# Nanobody design against an Arenimonas PH domain-containing protein

The target is a PH domain-containing protein from Arenimonas, and the sequence used here may represent just one of its domains. The binder is a 117-residue nanobody (VHH).

Target sequence: MDERDEWLTRLRKMRLSWPVRCARTFTPEEMARLSEGLWPASLEDRWVVWHDAGLLRAWRGATGECIYEAELTVDDGGAGHCRILRVCDEPDMYTRSAADAGELDRFEGVLALLLGRRREAAA

Starting nanobody: QVQLAESGGGLVQPGGSLRLSCSASGGLSGIDLMGWYRQAPGKQRELVASIYVRNGKITNYADSVKGRFTISRDNVEKRVYLEMNNLKPEDTAVYYCNADGAEDYYWGQGTQVTVSS

Folding the sequences together gives this model.
């Protein structure tokens, strides 16, 4: 049993959400990285990020609550496209940004934890 | 900036009880969750219990402590408590207070809990 399977038992579906327009695209290489996912190995890794079956989601590692959810469409070249980002709308659980742009910035920061670094030996 | 201070650790016999306290100084803006983690020698730090800052009725517990530990908070004093009952030797660890938000998180210095006869 791999550690991803254990995480999946703790991760929750998004419940209340509001939509934010999103124009993020992903290269085919990025789509492969999203499908591998980001699975916390230490407490410094505060997010789970994973694409499965057309849904890209980000969860808080401490609680398993889903904060971001995006339906991705894949074009003929294998690139992924996000048009709407759903953001958790449960103020008891999540302090949202003052504006939609702030949520897009947070989402990019979360994505960068997975996509901003290659998993290879440091030089 | 948030600074966290733990207290209440110590040596206790199996079956005993302890109450840990964590006080937070500074603003909690942007913090959603406070909680307790523990780390035993040679093991990874693990979640023990957590509680939401804005709704103290929403809590999480590690399976190993359910029914024995209770997390709570004091809205007025900005404190988080861990009531530990029916303590077992496997509860021996350094216990850390944590405050967690989407962009910020903070740790206390830790307090030792030792359960030994």

The site consists mostly of target loops, around Leu43 to Arg46, Ala62 to Thr63 and Pro91 to Thr95, together with Arg60 on a strand and Arg106 on a helix. The nanobody meets it with all three CDRs and a few framework residues. Numbering is sequential along each chain and follows no antibody scheme.

All structures, and all judgments of whether binding rises, falls or holds steady, come from computation rather than measurement. Each mutant is built on and compared with the template, meaning the best design so far.

## 1. Asp100Arg

Asp100Arg, in CDR3, is predicted to be deleterious. The original aspartate forms salt bridges with target Arg46 and Arg60. Arginine forms neither and instead rests against target Ala62, while the backbone of binder Gly101 loses its hydrogen bond to Arg46. Binder Asp32 and Arg54 gain some packing, but placing a positive charge beside the target's arginines probably costs more than that returns.

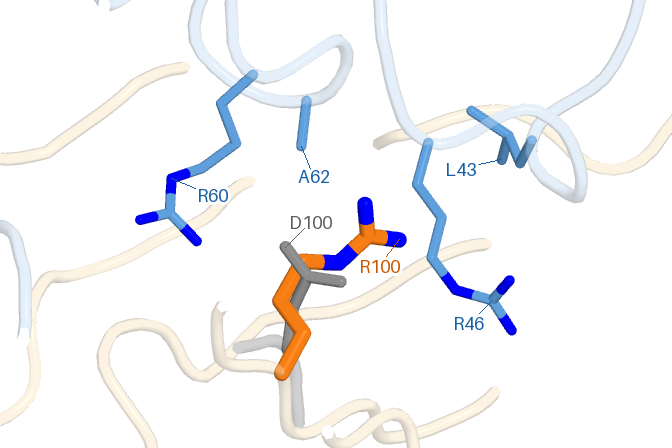
Asp100Arg near target Arg46, Arg60 and Ala62, with the old side chain in gray, the new one in orange and target residues in blue. Each close-up shows one of several predicted models, with close polar atoms joined by dashes; the text counts only contacts that most of the models share.

## 2. Asp100Glu

With Asp100Glu, the modelled interaction gets stronger. Glutamate keeps the salt bridges to target Arg46 and Arg60 and also packs against Arg60. Elsewhere, binder Asp32 gains packing on Arg60, and binder Tyr52 now touches and hydrogen-bonds to target Thr63. The extra methylene plausibly lets the same negative charge sit more comfortably among the arginines. This mutant becomes the template.

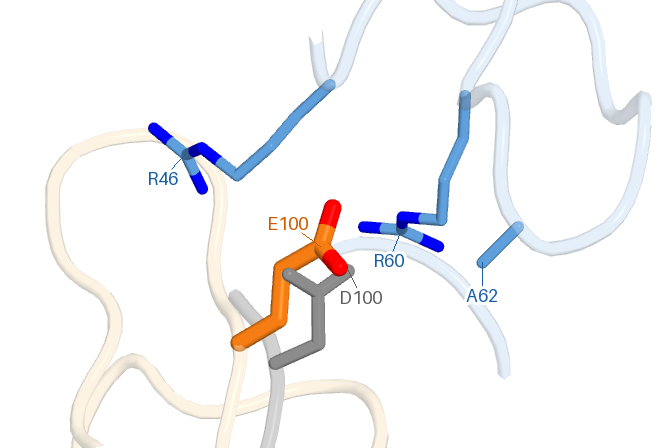
Asp100Glu with target Arg46, Arg60 and Ala62.

## 3. Arg54Tyr

The CDR2 substitution Arg54Tyr is computed to be highly unfavorable. In the template, arginine hydrogen-bonds to target Thr95 and to the backbone of target Pro91. The mutant has no reliably predicted binding arrangement, so its contacts cannot be compared. A rigid ring may be unable to reproduce the reach of a flexible arginine.

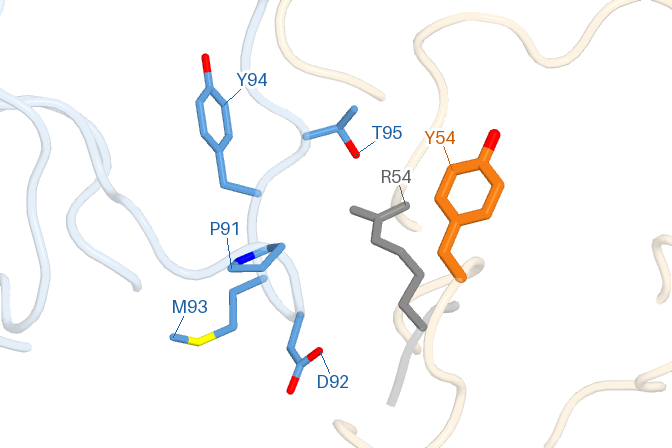
Arg54Tyr beside the target loop from Pro91 to Thr95.

## 4. Arg54His

The predicted effect of Arg54His is negative. Histidine preserves the hydrogen bond to target Thr95 and lies against Asp92, but the bond to the Pro91 backbone disappears. A shorter, mostly uncharged side chain seems able to do only part of the arginine's job, and the template keeps Arg54.

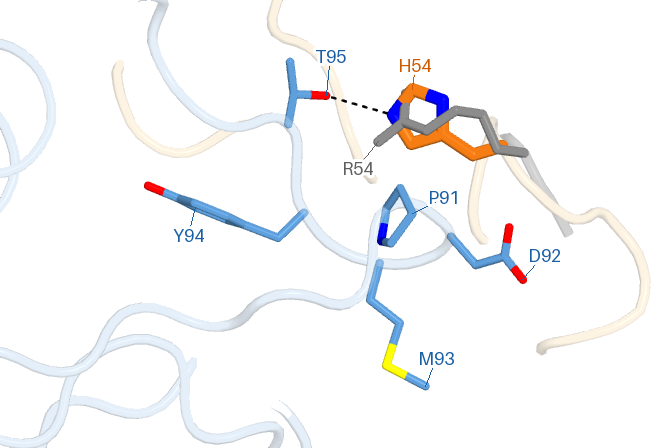
Arg54His with target Pro91, Asp92 and Thr95.

## 5. Ile58Val

Ile58Val, in CDR2, is predicted to be neutral. Isoleucine packs against target Met93, whereas the smaller valine has no persistent contact with the target. Binder Tyr52 lets go of target Thr63, while binder Thr59 picks up that residue and binder Leu33 reaches target Arg60. Either these shifts compensate or the Met93 contact matters little. The template is unchanged.

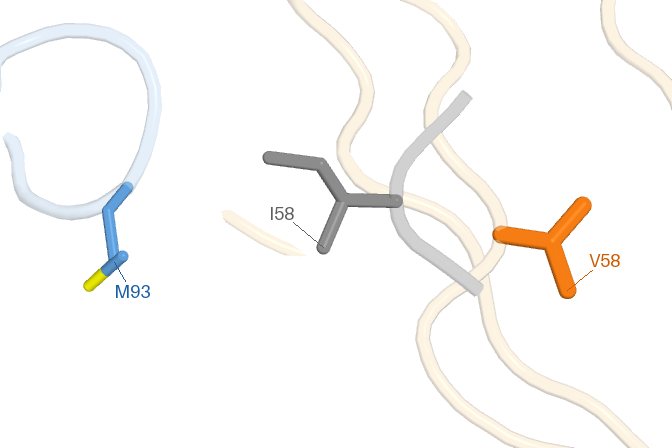
Ile58Val near target Met93.

## 6. Leu33Tyr, Ile58Val, Glu100Asn and Gly101Asn

Combining Leu33Tyr, Ile58Val, Glu100Asn and Gly101Asn makes the modelled interaction much weaker, and the complex can no longer be placed with confidence. In the template, Leu33 in CDR1 contacts target Thr63, Ile58 contacts Met93, Glu100 pairs with Arg46 and Arg60, and Gly101 only grazes Arg46.

Removing the charge at position 100 is a reasonable suspect, but added bulk at 33 or 101 could also interfere. Only Ile58Val has been examined alone, with little predicted effect, so the loss cannot be assigned to one substitution.

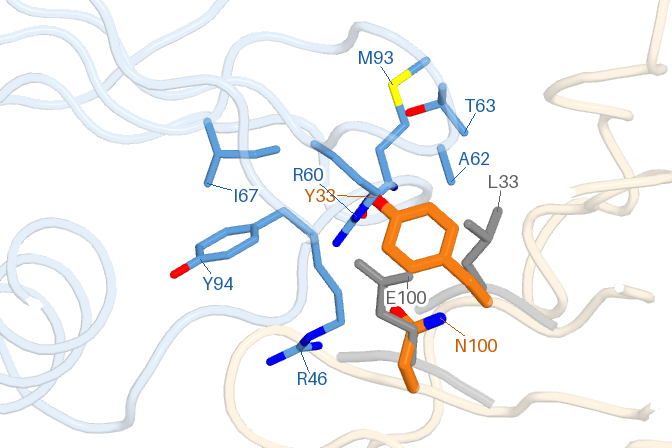
Leu33Tyr and Glu100Asn laid onto the template's pose, near target Arg46, Arg60, Ala62 and Thr63.

## 7. Arg54Phe

Arg54Phe is predicted to be strongly deleterious. The phenyl ring cannot make arginine's hydrogen bonds and only brushes target Pro91, Asp92 and Thr95. Binder Asp32 also loses its packing against target Arg60 and Met93.

Taken with tyrosine and histidine, this suggests that the loop prefers a long, flexible hydrogen-bond donor to a ring. Arginine's positive charge may also suit the nearby Asp92.

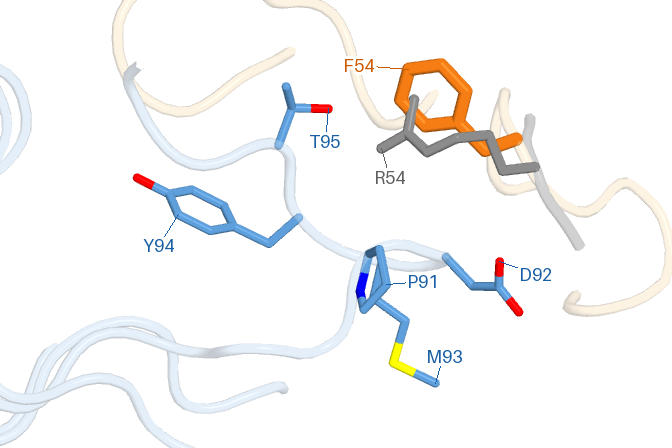
Arg54Phe with target Pro91, Asp92 and Thr95.

## 8. Ser50Arg

For Ser50Arg, in CDR2, the predicted effect is large and positive. Serine hardly reaches target Ala62 and Thr63, while arginine packs against Ala62 and hydrogen-bonds to its backbone. Binder Tyr105 gains a hydrogen bond to the backbone of target Leu43, although binder Tyr52 loses its contacts with Thr63.

The likely advantage is that a long polar side chain spans a gap that serine leaves open. Arg50 is carried forward with Glu100 in the new template.

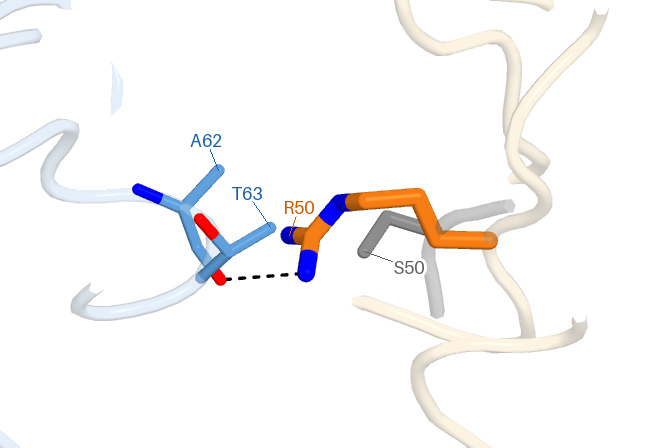
Ser50Arg beside target Ala62 and Thr63.

## 9. Ile31Leu, Leu33Ile, Arg50Ile and Arg54Tyr

Together, Ile31Leu, Leu33Ile, Arg50Ile and Arg54Tyr are computed to be very unfavorable. In CDR1, position 31 stays marginal to target Thr95, and Ile33 keeps contact with Thr63 but not Arg60. In CDR2, Ile50 loses the packing and backbone hydrogen bond at target Ala62, and Tyr54 loses the hydrogen bond to Thr95.

The single mutants at 50 and 54 both point to arginine, so removing the pair probably explains much of the decline. The individual shares remain unknown, and none of these substitutions is kept.

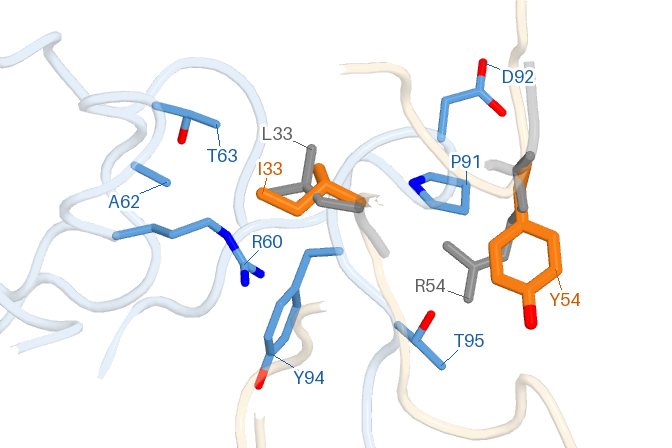
Leu33Ile and Arg54Tyr with target Arg60, Thr63, Pro91, Asp92 and Thr95.

## 10. Glu103Asp

Glu103Asp, in CDR3, leaves predicted binding essentially unchanged. Both side chains pack against target Arg106 and form a salt bridge with it. In contrast to position 100, the length of the acid appears unimportant here. The template retains glutamate.

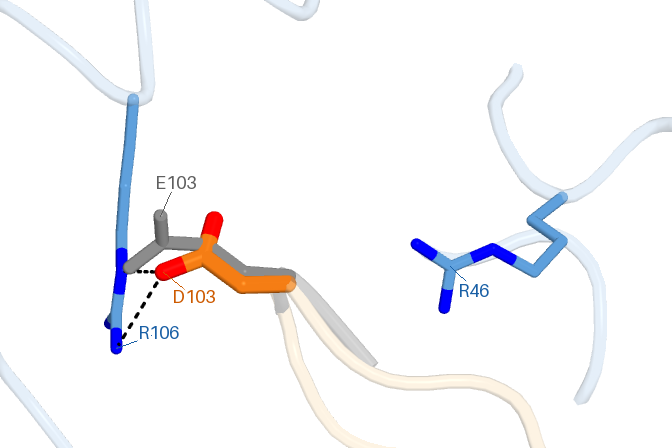
Glu103Asp with target Arg46 and Arg106.

## 11. Asp32His

With Asp32His in CDR1, the modelled interaction gets far weaker. The aspartate forms a salt bridge with target Arg60, hydrogen-bonds to both the side chain and backbone of Thr95, and packs against Arg60, Met93 and Tyr94. No dependable model of the complex emerges for histidine. Since it is larger and lacks the negative charge, it probably cannot tie these parts of the site together.

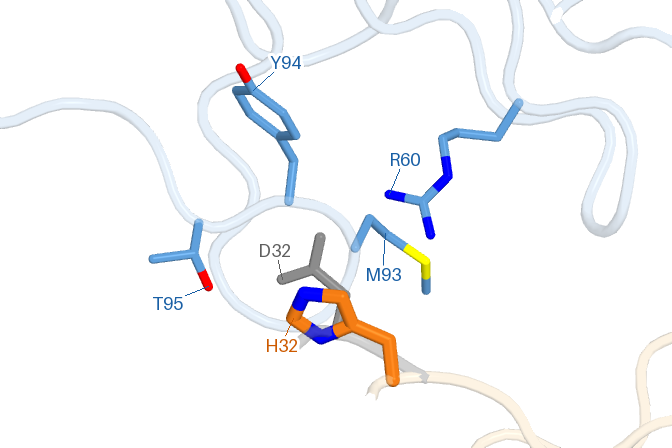
Asp32His among target Arg60, Met93, Tyr94 and Thr95.

## 12. Leu33Asn, Ile58Pro, Ala102Pro and Glu103Asp

The combination of Leu33Asn, Ile58Pro, Ala102Pro and Glu103Asp is predicted to be beneficial. Asn33 keeps the contact with target Thr63 but not Arg60, and position 58 has no lasting target contact before or after. In CDR3, Pro102 gives up alanine's backbone hydrogen bond to target Arg46, as proline must, but extends its packing from Tyr94 and Arg106 to Thr95. Asp103 keeps the salt bridge to Arg106 without the packing.

Elsewhere, binder Tyr52 gains packing and a hydrogen bond with target Glu65, and binder Asp32 packs against Thr95. The hydrogen bonds from binder Arg50 to the Ala62 backbone and from the binder Asp104 backbone to Arg46 are lost.

The prolines may stiffen their loops in a useful shape, but no single substitution can be credited. All four enter the template.

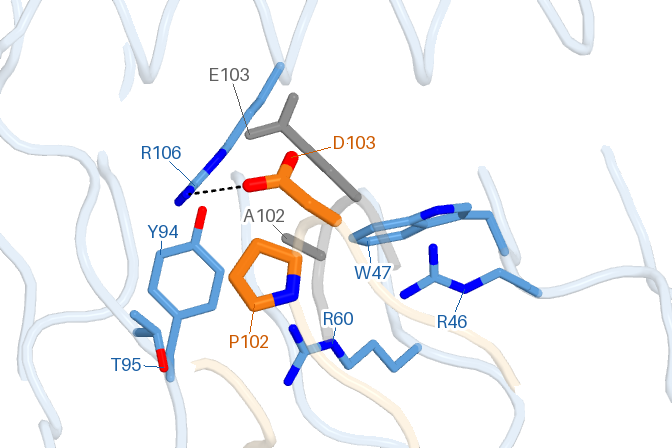
Ala102Pro and Glu103Asp with target Arg46, Tyr94, Thr95 and Arg106.

## 13. Tyr52Gln

Tyr52Gln, in CDR2, is computed to be unfavorable. Tyrosine hydrogen-bonds to target Glu65 and packs against Glu65 and Met93. Glutamine only skims Glu65, Asp92 and Met93, and binder Asn33 loses contact with target Thr63. Polarity alone seems insufficient, perhaps because the ring both supplies a packing surface and positions the hydroxyl. Tyr52 stays.

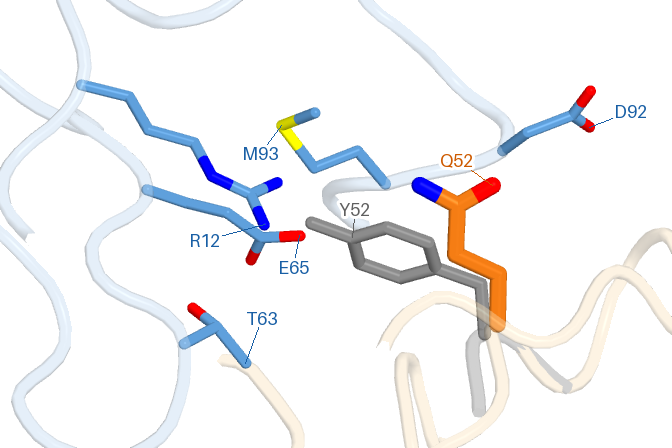
Tyr52Gln near target Glu65, Asp92 and Met93.

## 14. Gly30Asp

The predicted effect of Gly30Asp, in CDR1, is negligible. Glycine and aspartate alike make only glancing contact with target Thr95. The added charge finds no partner on the target at this edge of the interface, and the substitution is not adopted.

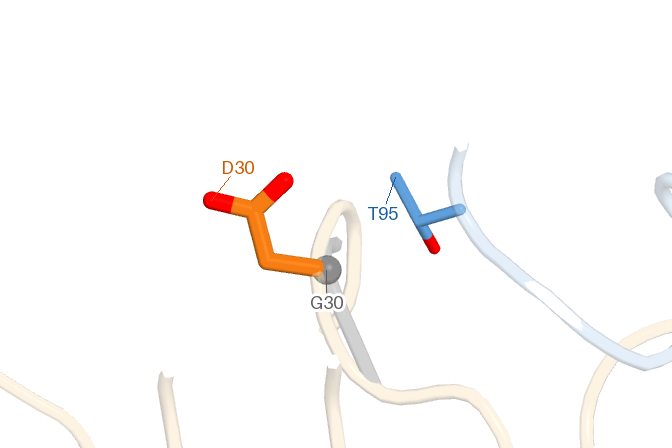
Gly30Asp near target Thr95.

## 15. Asn33Ser

Asn33Ser is predicted to be neutral. Asparagine packs against target Thr63, which the shorter serine scarcely reaches. Binder Asp32 also loses its packing on target Thr95, and binder Glu100 loses its salt bridge to Arg60. The contacts do not explain why these losses carry no apparent cost. The template keeps Asn33.

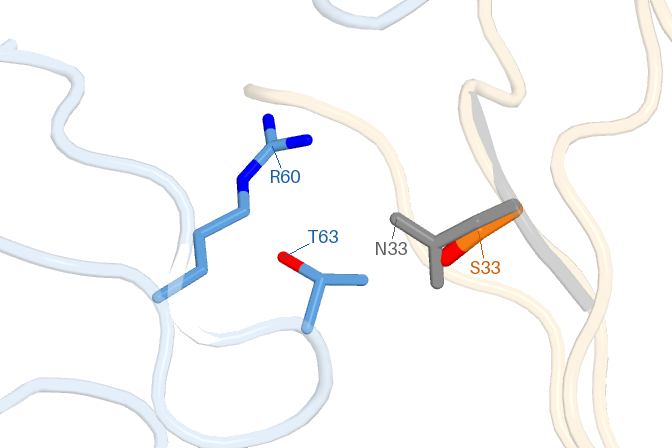
Asn33Ser with target Arg60 and Thr63.

## 16. Pro102Leu

Under Pro102Leu, the modelled interaction gets weaker. Leucine still touches target Thr95 and Arg106 but loses proline's contact with Tyr94. Binder Asp32 no longer packs against Thr95, although the binder Gly101 backbone gains a hydrogen bond to target Arg60. Proline's compact ring and restricted backbone may fit this spot better than a larger, more mobile side chain.

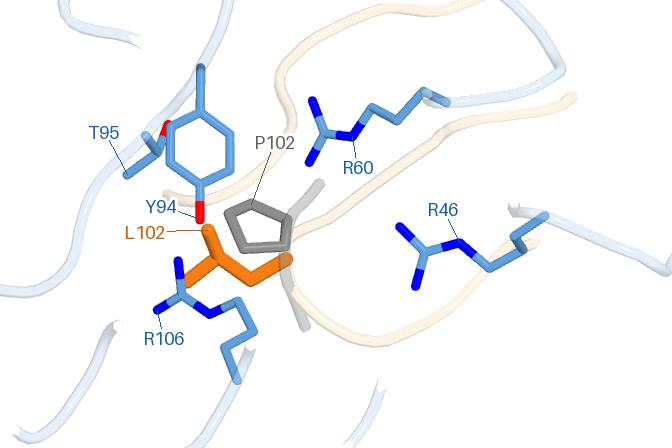
Pro102Leu with target Arg60, Tyr94, Thr95 and Arg106.

## What the target wants from a binder

The best design overall is mutant 12, which carries Leu33Asn, Ser50Arg, Ile58Pro, Asp100Glu, Ala102Pro and Glu103Asp. Its predicted binding is far better than that of the starting nanobody, and its interface is modelled with confidence.

Final nanobody: QVQLAESGGGLVQPGGSLRLSCSASGGLSGIDNMGWYRQAPGKQRELVARIYVRNGKPTNYADSVKGRFTISRDNVEKRVYLEMNNLKPEDTAVYYCNAEGPDDYYWGQGTQVTVSS

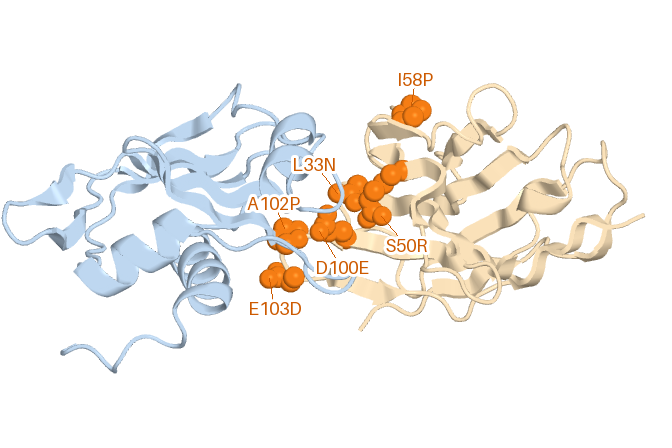
The whole final complex, with the target in pale blue, the binder in pale orange and the side chains that differ from the start as orange spheres.

The predictions favor acidic side chains facing the target's arginines: Asp32 at Arg60 and Thr95, Glu100 at Arg46 and Arg60, and either acid at position 103 against Arg106. In CDR2 they favor long, polar residues, with Arg50 reaching target Ala62, Arg54 bonding to Pro91 and Thr95, and Tyr52 lying against Glu65 and Met93. At position 102, proline is preferred to leucine.

Binder Tyr37, Arg45, Tyr105 and Trp107 surround target Leu43, and binder Asn55 bonds to target Asp92, but these positions are never varied, so their requirements are unknown. Positions 30, 33 and 58 appear to tolerate the single substitutions tried.

The predictions argue against a positive charge at 100, histidine at 32, an aromatic ring at 54, glutamine at 52 and a return to serine at 50.